Student: The target is a bacterial HEPN domain-containing protein: MDNRSSLWLKQAQGENKWAKDAFGSGNWALVCFLCQQTSEKALKAIAFSMGVTQVRSHSTFEIAESLGINGELADASRILDQYYMTTRYPDALPGGVPCEMFVKSQAEEALRLAELFLLRARAELDDG

The starting minibinder is: NPYGLSPRAQANLAAHRLAEFLSELRESSLEAAFDSGDEADIRRAEQIHDRAFAILDAVLEELRKR

Backbone model:
Amino acid sequence: MDNRSSLWLKQAQGENKWAKDAFGSGNWALVCFLCQQTSEKALKAIAFSMGVTQVRSHSTFEIAESLGINGELADASRILDQYYMTTRYPDALPGGVPCEMFVKSQAEEALRLAELFLLRARAELDDG
Amino acid sequence: NPYGLSPRAQANLAAHRLAEFLSELRESSLEAAFDSGDEADIRRAEQIHDRAFAILDAVLEELRKR
Repeated sequence: MDNRSSLWLKQAQGENKWAKDAFGSGNWALVCFLCQQTSEKALKAIAFSMGVTQVRSHSTFEIAESLGINGELADASRILDQYYMTTRYPDALPGGVPCEMFVKSQAEEALRLAELFLLRARAELDDG
Repeated sequence: NPYGLSPRAQANLAAHRLAEFLSELRESSLEAAFDSGDEADIRRAEQIHDRAFAILDAVLEELRKR
């Protein structure tokens, strides 16, 4: 339990580090993708720390809902889940490749939202 | 598609695809390791995480410098 949840948190922290590095290089689409990944893995860490034995969803919203998480984090998960598909597939955007269609303000918001999930995960694992 | 993208945009796209592959590799290896419950698989998943993290971290750090 503790080992599994800590390993997922470690992955989330790694994704977040990558997101910050991508922000420094101006790759806004990559930032948004990595922030969704950060949040998904942070939620998995929370789930496993609470005794969940399997997490089958890759959607941050579905995981958060199953854990009874609502409010700001639930809204954040809806926003971040949109980035998983739209940053990976050019055909998911009406106007072109992801690296040209995302803007800095989206990346800034994504970083802030991902930090909320990391903060929650650290709190849950510390209390556990 | 190499046509129509600047060299910087091509590098950013390549970094994005690498990040996707490494993130999926780390996730699926960890999932599979705990599904099997084999301690050797868990250790292997941790090694994959550390190696993938170091690779992408170095690439993104170099791209940030430019």

Every structure and binding outcome here comes from prediction, not measurement.

The first mutant changes the binder's A to V at position 19 and R to P at position 26. A19 grazes the target's W18, L30 and L34, while R26 hydrogen-bonds to its Q11 and forms a salt bridge with its E15. True or false: this would boost affinity.

Tutor: False; predicted affinity drops sharply, and no reliable bound arrangement emerges. Proline probably disrupts the first helix as well as removing arginine's contacts, though valine may share the blame. The start remains the parent sequence.

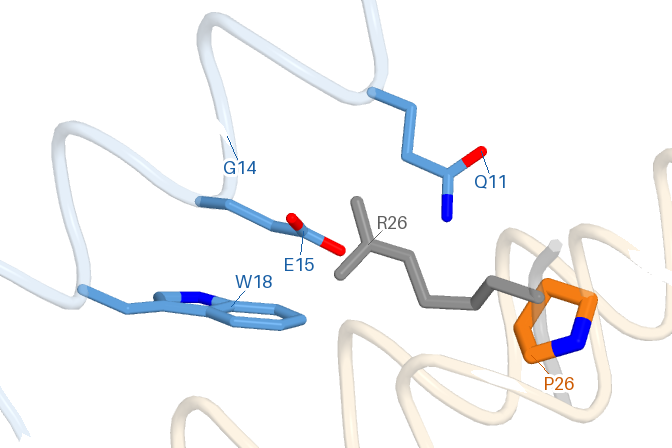
R to P at position 26, with the old side chain gray, the new one orange, and target residues Q11, E15 and W18 blue. Throughout, dashed lines are the polar contacts of just the one model drawn; the description keeps to bonds found in a majority of the models.

Student: Is binding enhanced by A to F at position 9 with S to F at position 23? A9 just reaches the target's C99, and S23 hydrogen-bonds to its E15, Q37 and K41.

Tutor: No, predicted binding is greatly diminished, again without a trustworthy complex. A phenyl ring likely cannot fit serine's polar niche or replace its hydrogen bonds, although neither substitution is tested alone.

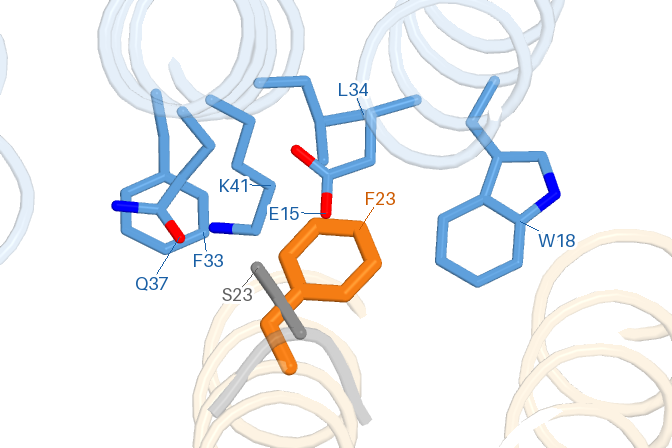
S to F at position 23, beside target residues E15, Q37 and K41.

Student: How would E to S at position 27 and A to S at position 52 change the interaction? E27 touches the target's W8 and pairs with its K44, but lies near its E40. A52 brushes its W18.

Tutor: They are predicted to strengthen it, and this becomes the parent sequence. S27 still touches W8, while S52 has no steady partner. Relieving repulsion from E40 may outweigh the lost salt bridge, but the substitutions share the credit.

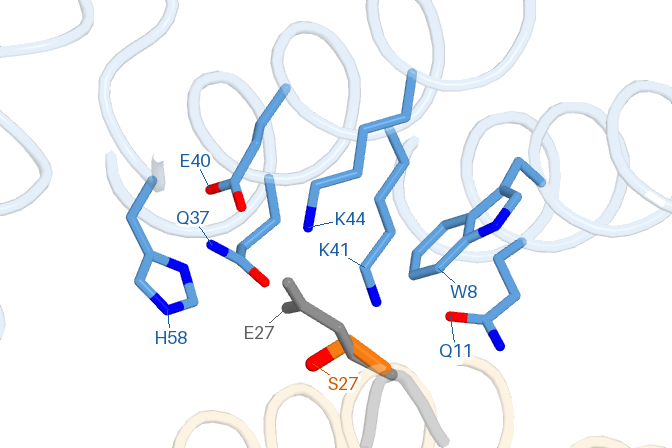
E to S at position 27, among target residues W8, E40 and K44.

Student: Hypothetically, would F to L at position 53 and D to M at position 57 make binding worse or better? In the second helix, F53 rests against the target's G14, E15 and W18, and D57 hydrogen-bonds to that tryptophan near the target's acidic D21.

Tutor: Neither, in the predictions, so the parent sequence stays. L53 retains G14 and W18 as partners, and M57 lies along the target's K17, W18 and D21. Position 53 apparently need not be aromatic.

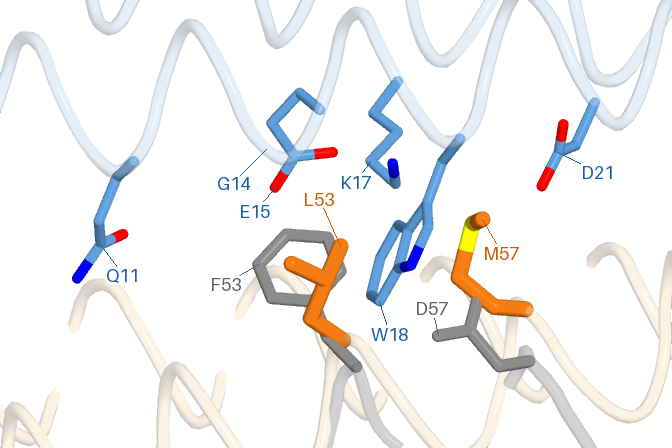
F to L at position 53 and D to M at position 57, near target residues G14, K17, W18 and D21.

Student: True or false: E to Y at position 31 with F to R at position 53 would boost affinity. E31 touches the target's W8 and bridges to its K44; F53 covers the patch around its G14.

Tutor: False; computed affinity goes down. Y31 reaches the target's V55 and R56, but trades the salt bridge for a hydrogen bond. R53 puts positive charge beside the target's K17. Either change could account for the loss.

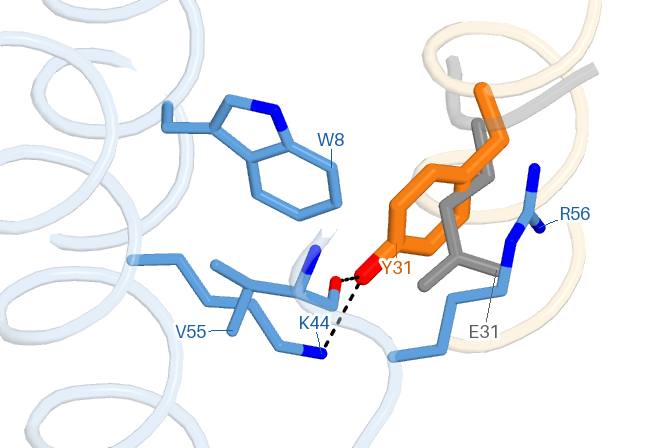
E to Y at position 31, with target residues W8, K44, V55 and R56.

Student: Is binding enhanced by R to Q at position 17 and F to D at position 34? R17 pairs with the target's D91, and F34 leans on its R4 and L7.

Tutor: No, it is predicted to be much diminished. Q17 loses the salt bridge. D34 gains one with R4 and hydrogen-bonds to the target's W8, but leaves L7. Those polar contacts may poorly replace hydrophobic packing.

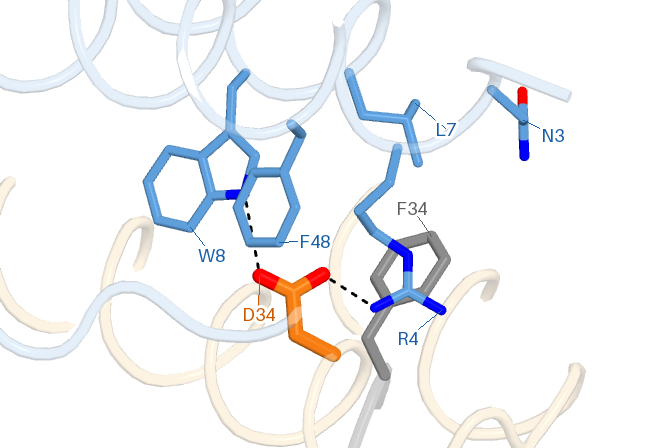
F to D at position 34, near target residues R4, L7 and W8.

Student: How would L to H at position 30 and H to Q at position 49 change the interaction? L30 sits against the target's L7 and W8, and H49 against its K10 and Q11.

Tutor: They would weaken it greatly, by prediction. H30 keeps both neighbours and adds a hydrogen bond to W8, while Q49 loses K10. Burying a polar ring against a hydrophobic patch is plausibly costly, though position 49 may contribute.

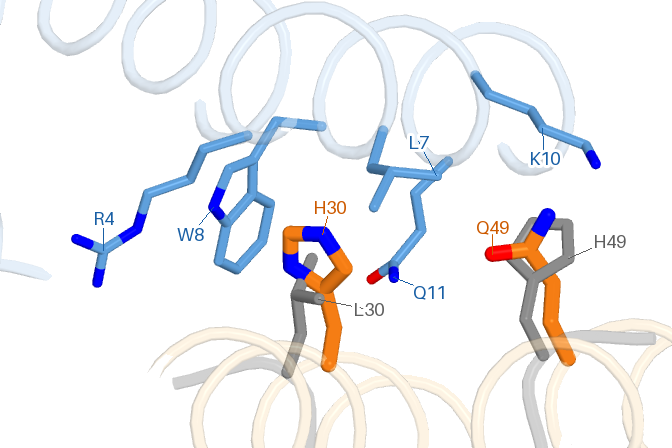
L to H at position 30 and H to Q at position 49, with target residues L7, W8, K10 and Q11.

Student: Would E to I at position 46, which touches the target's L7, make binding worse or better?

Tutor: Neither better nor worse, as modelled. I46 touches the same leucine, suggesting that glutamate's carbon stem already supplies the useful contact.

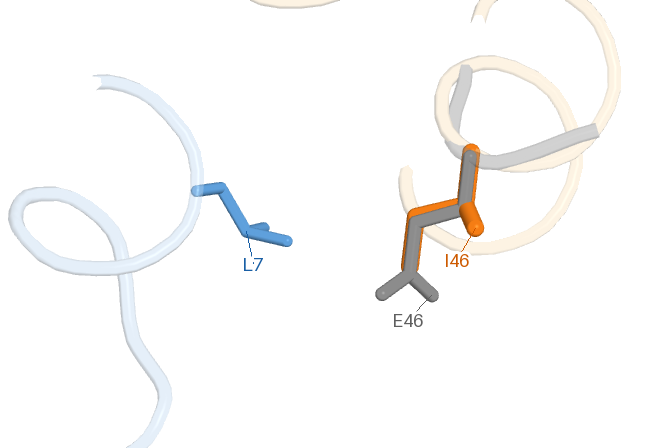
E to I at position 46, beside target residue L7.

Student: True or false: R to Y at position 17 and R to H at position 26 would boost affinity. These arginines form salt bridges with the target's D91 and E15, respectively.

Tutor: False; predicted affinity stays level. Y17 has no lasting contact, while H26 nestles against the target's Q11 and W18 and hydrogen-bonds to its E15 and K41. Neither arginine seems indispensable, which points toward proline and aspartate as the trouble in the earlier mutants involving these positions.

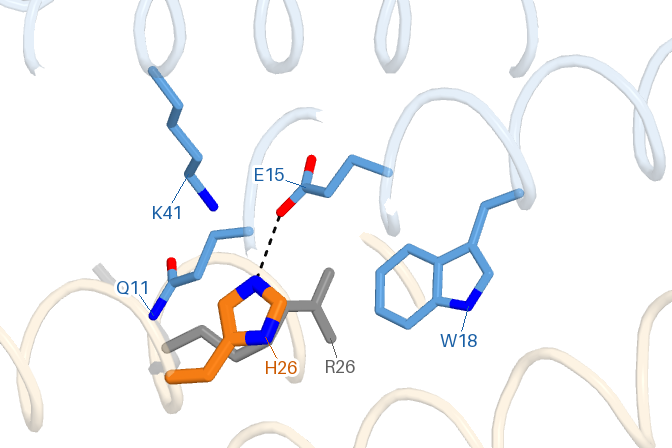
R to H at position 26, among target residues Q11, E15, W18 and K41.

Student: Is binding enhanced by L to W at position 5 and D to G at position 57? L5, in a loop, has no steady partner, and D57 bonds to the target's W18 near its D21.

Tutor: Yes, predicted binding is enhanced, and both enter the parent sequence. W5 reaches the target's V97, and the binder's A9 and N12 gain contacts nearby. G57 scarcely meets W18. Added loop packing, relief from D21's like charge, or both could be responsible.

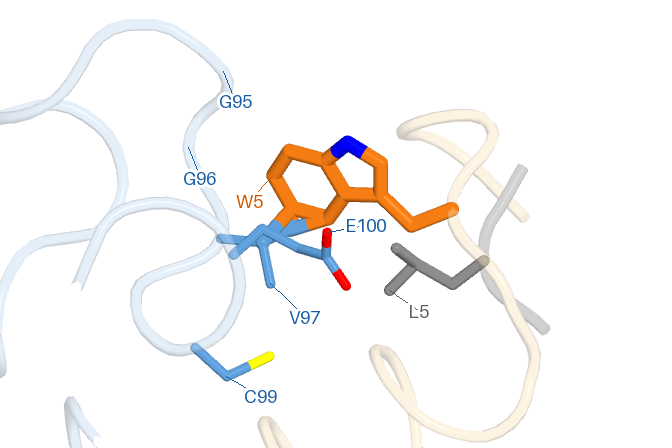
L to W at position 5, near target residues V97, C99 and E100.

Student: How would H to F at position 16 change the interaction? H16 contacts the target's L30, F33 and T87, hydrogen-bonding to that threonine's backbone.

Tutor: It likely wouldn't change it, the prediction says. F16 gives up the hydrogen bond and adds contact with the target's A29, perhaps an even trade.

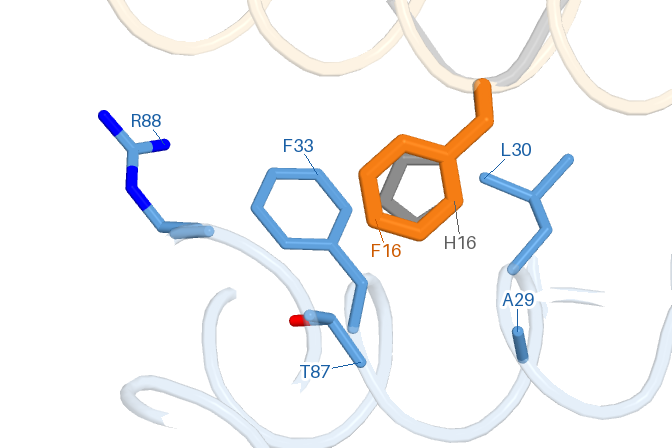
H to F at position 16, with target residues A29, L30, F33 and T87.

Student: Hypothetically, would F to E at position 34 and R to E at position 64 make binding worse or better? F34 covers the target's R4 and L7, and R64 pairs with its D21.

Tutor: Worse, as computed. E34 finds a salt bridge with the target's R56 but abandons L7, and E64 cannot pair with acidic D21. Lost packing and lost charge pairing may both matter.

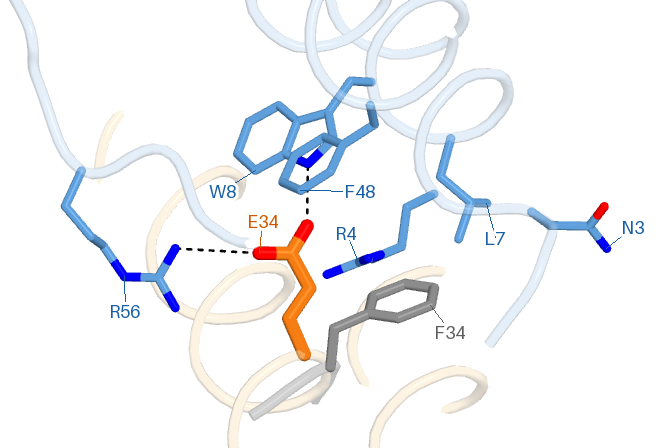
F to E at position 34, near target residues R4, L7, W8 and R56.

Student: True or false: A to Q at position 19 with F to L at position 34 would boost affinity. A19 skims the target's L30 and F33, and F34 again starts on its R4 and L7.

Tutor: False; predicted affinity falls steeply. Q19 presses against the target's L30, F33 and L34, probably crowding a polar group into a tight hydrophobic spot. The binder's L34 touches the target's R4 and W8 but, like both acidic replacements, misses L7. The two effects cannot be separated.

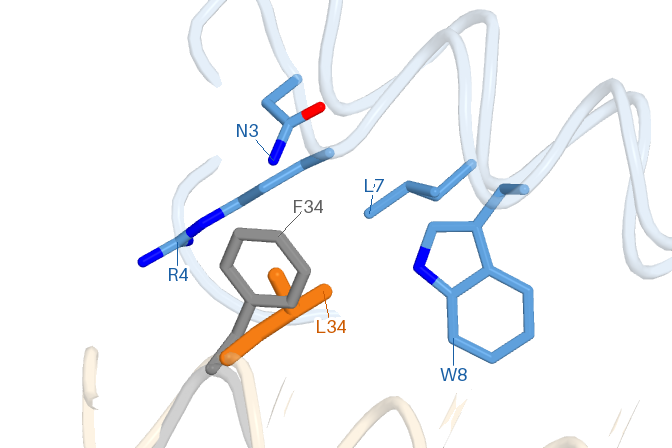
F to L at position 34, beside target residues R4, L7 and W8.

Student: Is binding enhanced by F to Q at position 53 alone? The ring lies over the target's G14, E15 and W18.

Tutor: Yes, enhanced in the prediction, and Q53 joins the parent sequence. It stays against G14 and W18, hydrogen-bonds to G14's backbone, and bonds to W18 through its own backbone. Glycine leaves the main chain accessible, so glutamine may supply a bond that leucine cannot, without arginine's charge.

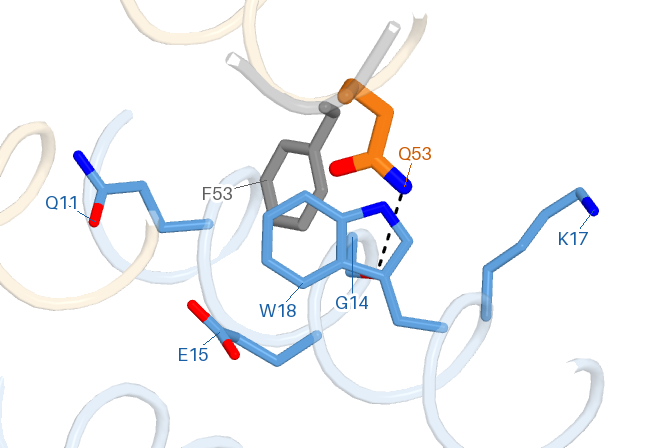
F to Q at position 53, with target residues G14, K17 and W18.

Student: How would L to I at position 13 and E to Q at position 20 change the interaction? L13 has no stable contact, and E20 touches the target's F33.

Tutor: They are expected to leave it unchanged. I13 meets the target's P90, D91 and C99, and Q20 hydrogen-bonds to the backbone of its T87 and R88. The contacts do not explain why no gain follows.

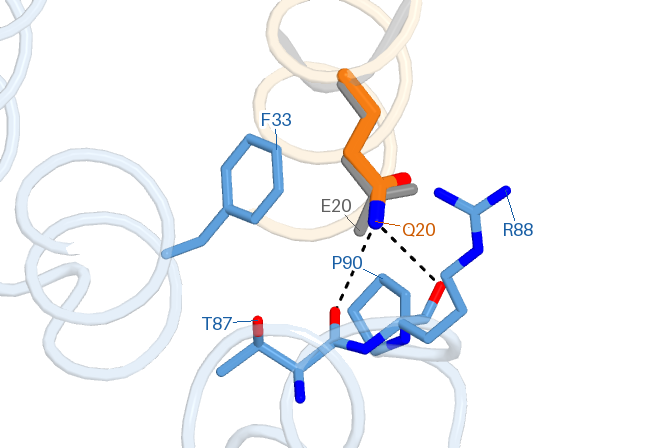
E to Q at position 20, near target residues F33, T87 and R88.

Student: Would H to N at position 16 and R to N at position 64 make binding worse or better? H16 now touches the target's A29, L30 and T87, while R64 bridges to its D21 and touches its G24.

Tutor: Neither, by prediction. N16 hydrogen-bonds to the target's N27 and keeps its L30 contact, while N64 bonds to the target backbone at D21 and S25. These bonds may offset the lost packing and salt bridge.

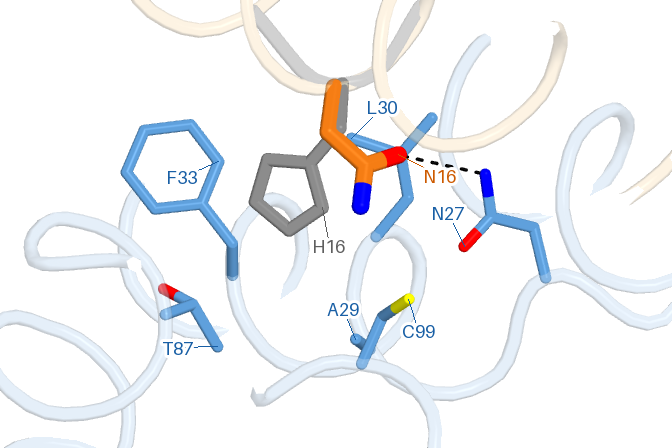
H to N at position 16, among target residues N27, A29, L30 and T87.

Student: True or false: S to T at position 27, which touches the target's W8, would boost affinity.

Tutor: False; modelled affinity stays level. T27 keeps that contact and adds a hydrogen bond to the target's K41. Either small, uncharged side chain seems to suffice.

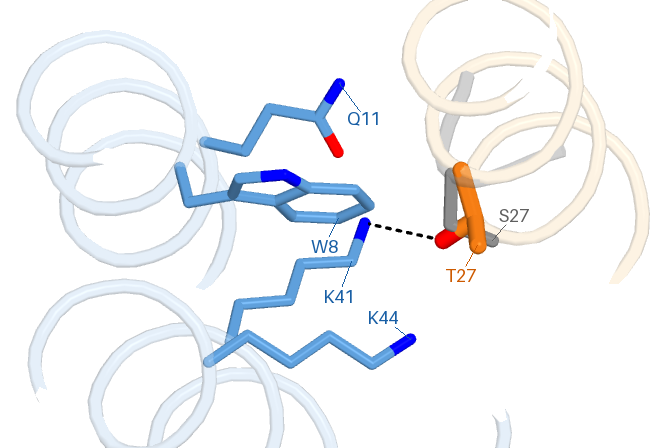
S to T at position 27, beside target residues W8 and K41.

Student: Is binding enhanced by E to S at position 20 and G to A at position 57? E20 contacts the target's F33, and G57 only grazes its W18 and D21.

Tutor: No, predicted binding is essentially unaltered. Both replacements keep the same partners, suggesting that position 20 needs no charge and position 57 need not be glycine.

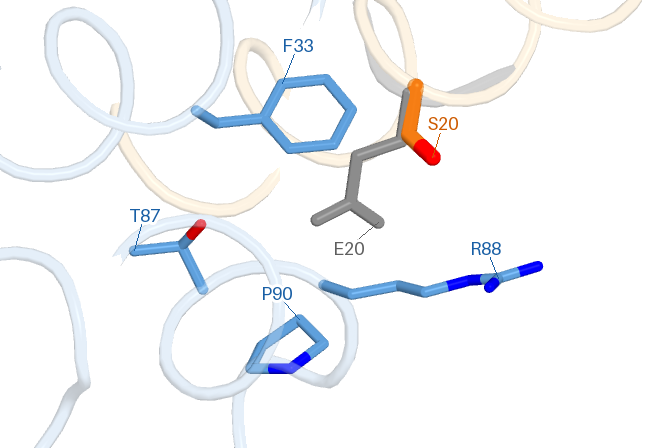
E to S at position 20, with target residues F33, T87 and R88.

Student: Which sequence ranks best overall?

Tutor: The one carrying L to W at position 5, E to S at position 27, A to S at position 52, F to Q at position 53 and D to G at position 57. It has a confidently modelled interface and is predicted to bind far better than the start: NPYGWSPRAQANLAAHRLAEFLSELRSSSLEAAFDSGDEADIRRAEQIHDRSQAILGAVLEELRKR

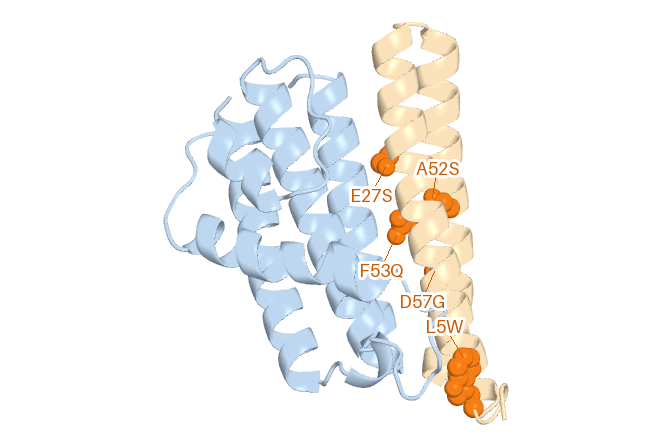
The whole final complex, with the target pale blue, the binder pale orange, and side chains that differ from the start as orange spheres.

Student: What does this target want from a binder?

Tutor: Along the binder's first helix, the predictions favor hydrophobic L30 and F34 against the target's R4, L7 and W8 patch, small A19, and a compact hydrogen-bonding S23. They favor serine or threonine at position 27, and accept arginine or histidine at position 26 to engage the target's E15.

On the second helix, they favor glutamine at position 53, against the target's G14 and W18, and no acidic residue at positions 57 or 64, near its D21. Tryptophan at loop position 5 may extend the interface, while positions 16, 17, 20 and 46 tolerate some variety.

They disfavor proline within the first helix, bulk at positions 19 and 23, polar replacements at 30 and 34, and positive charge at 53. Most of these preferences are inferred from paired substitutions; only the gain from Q53 is isolated.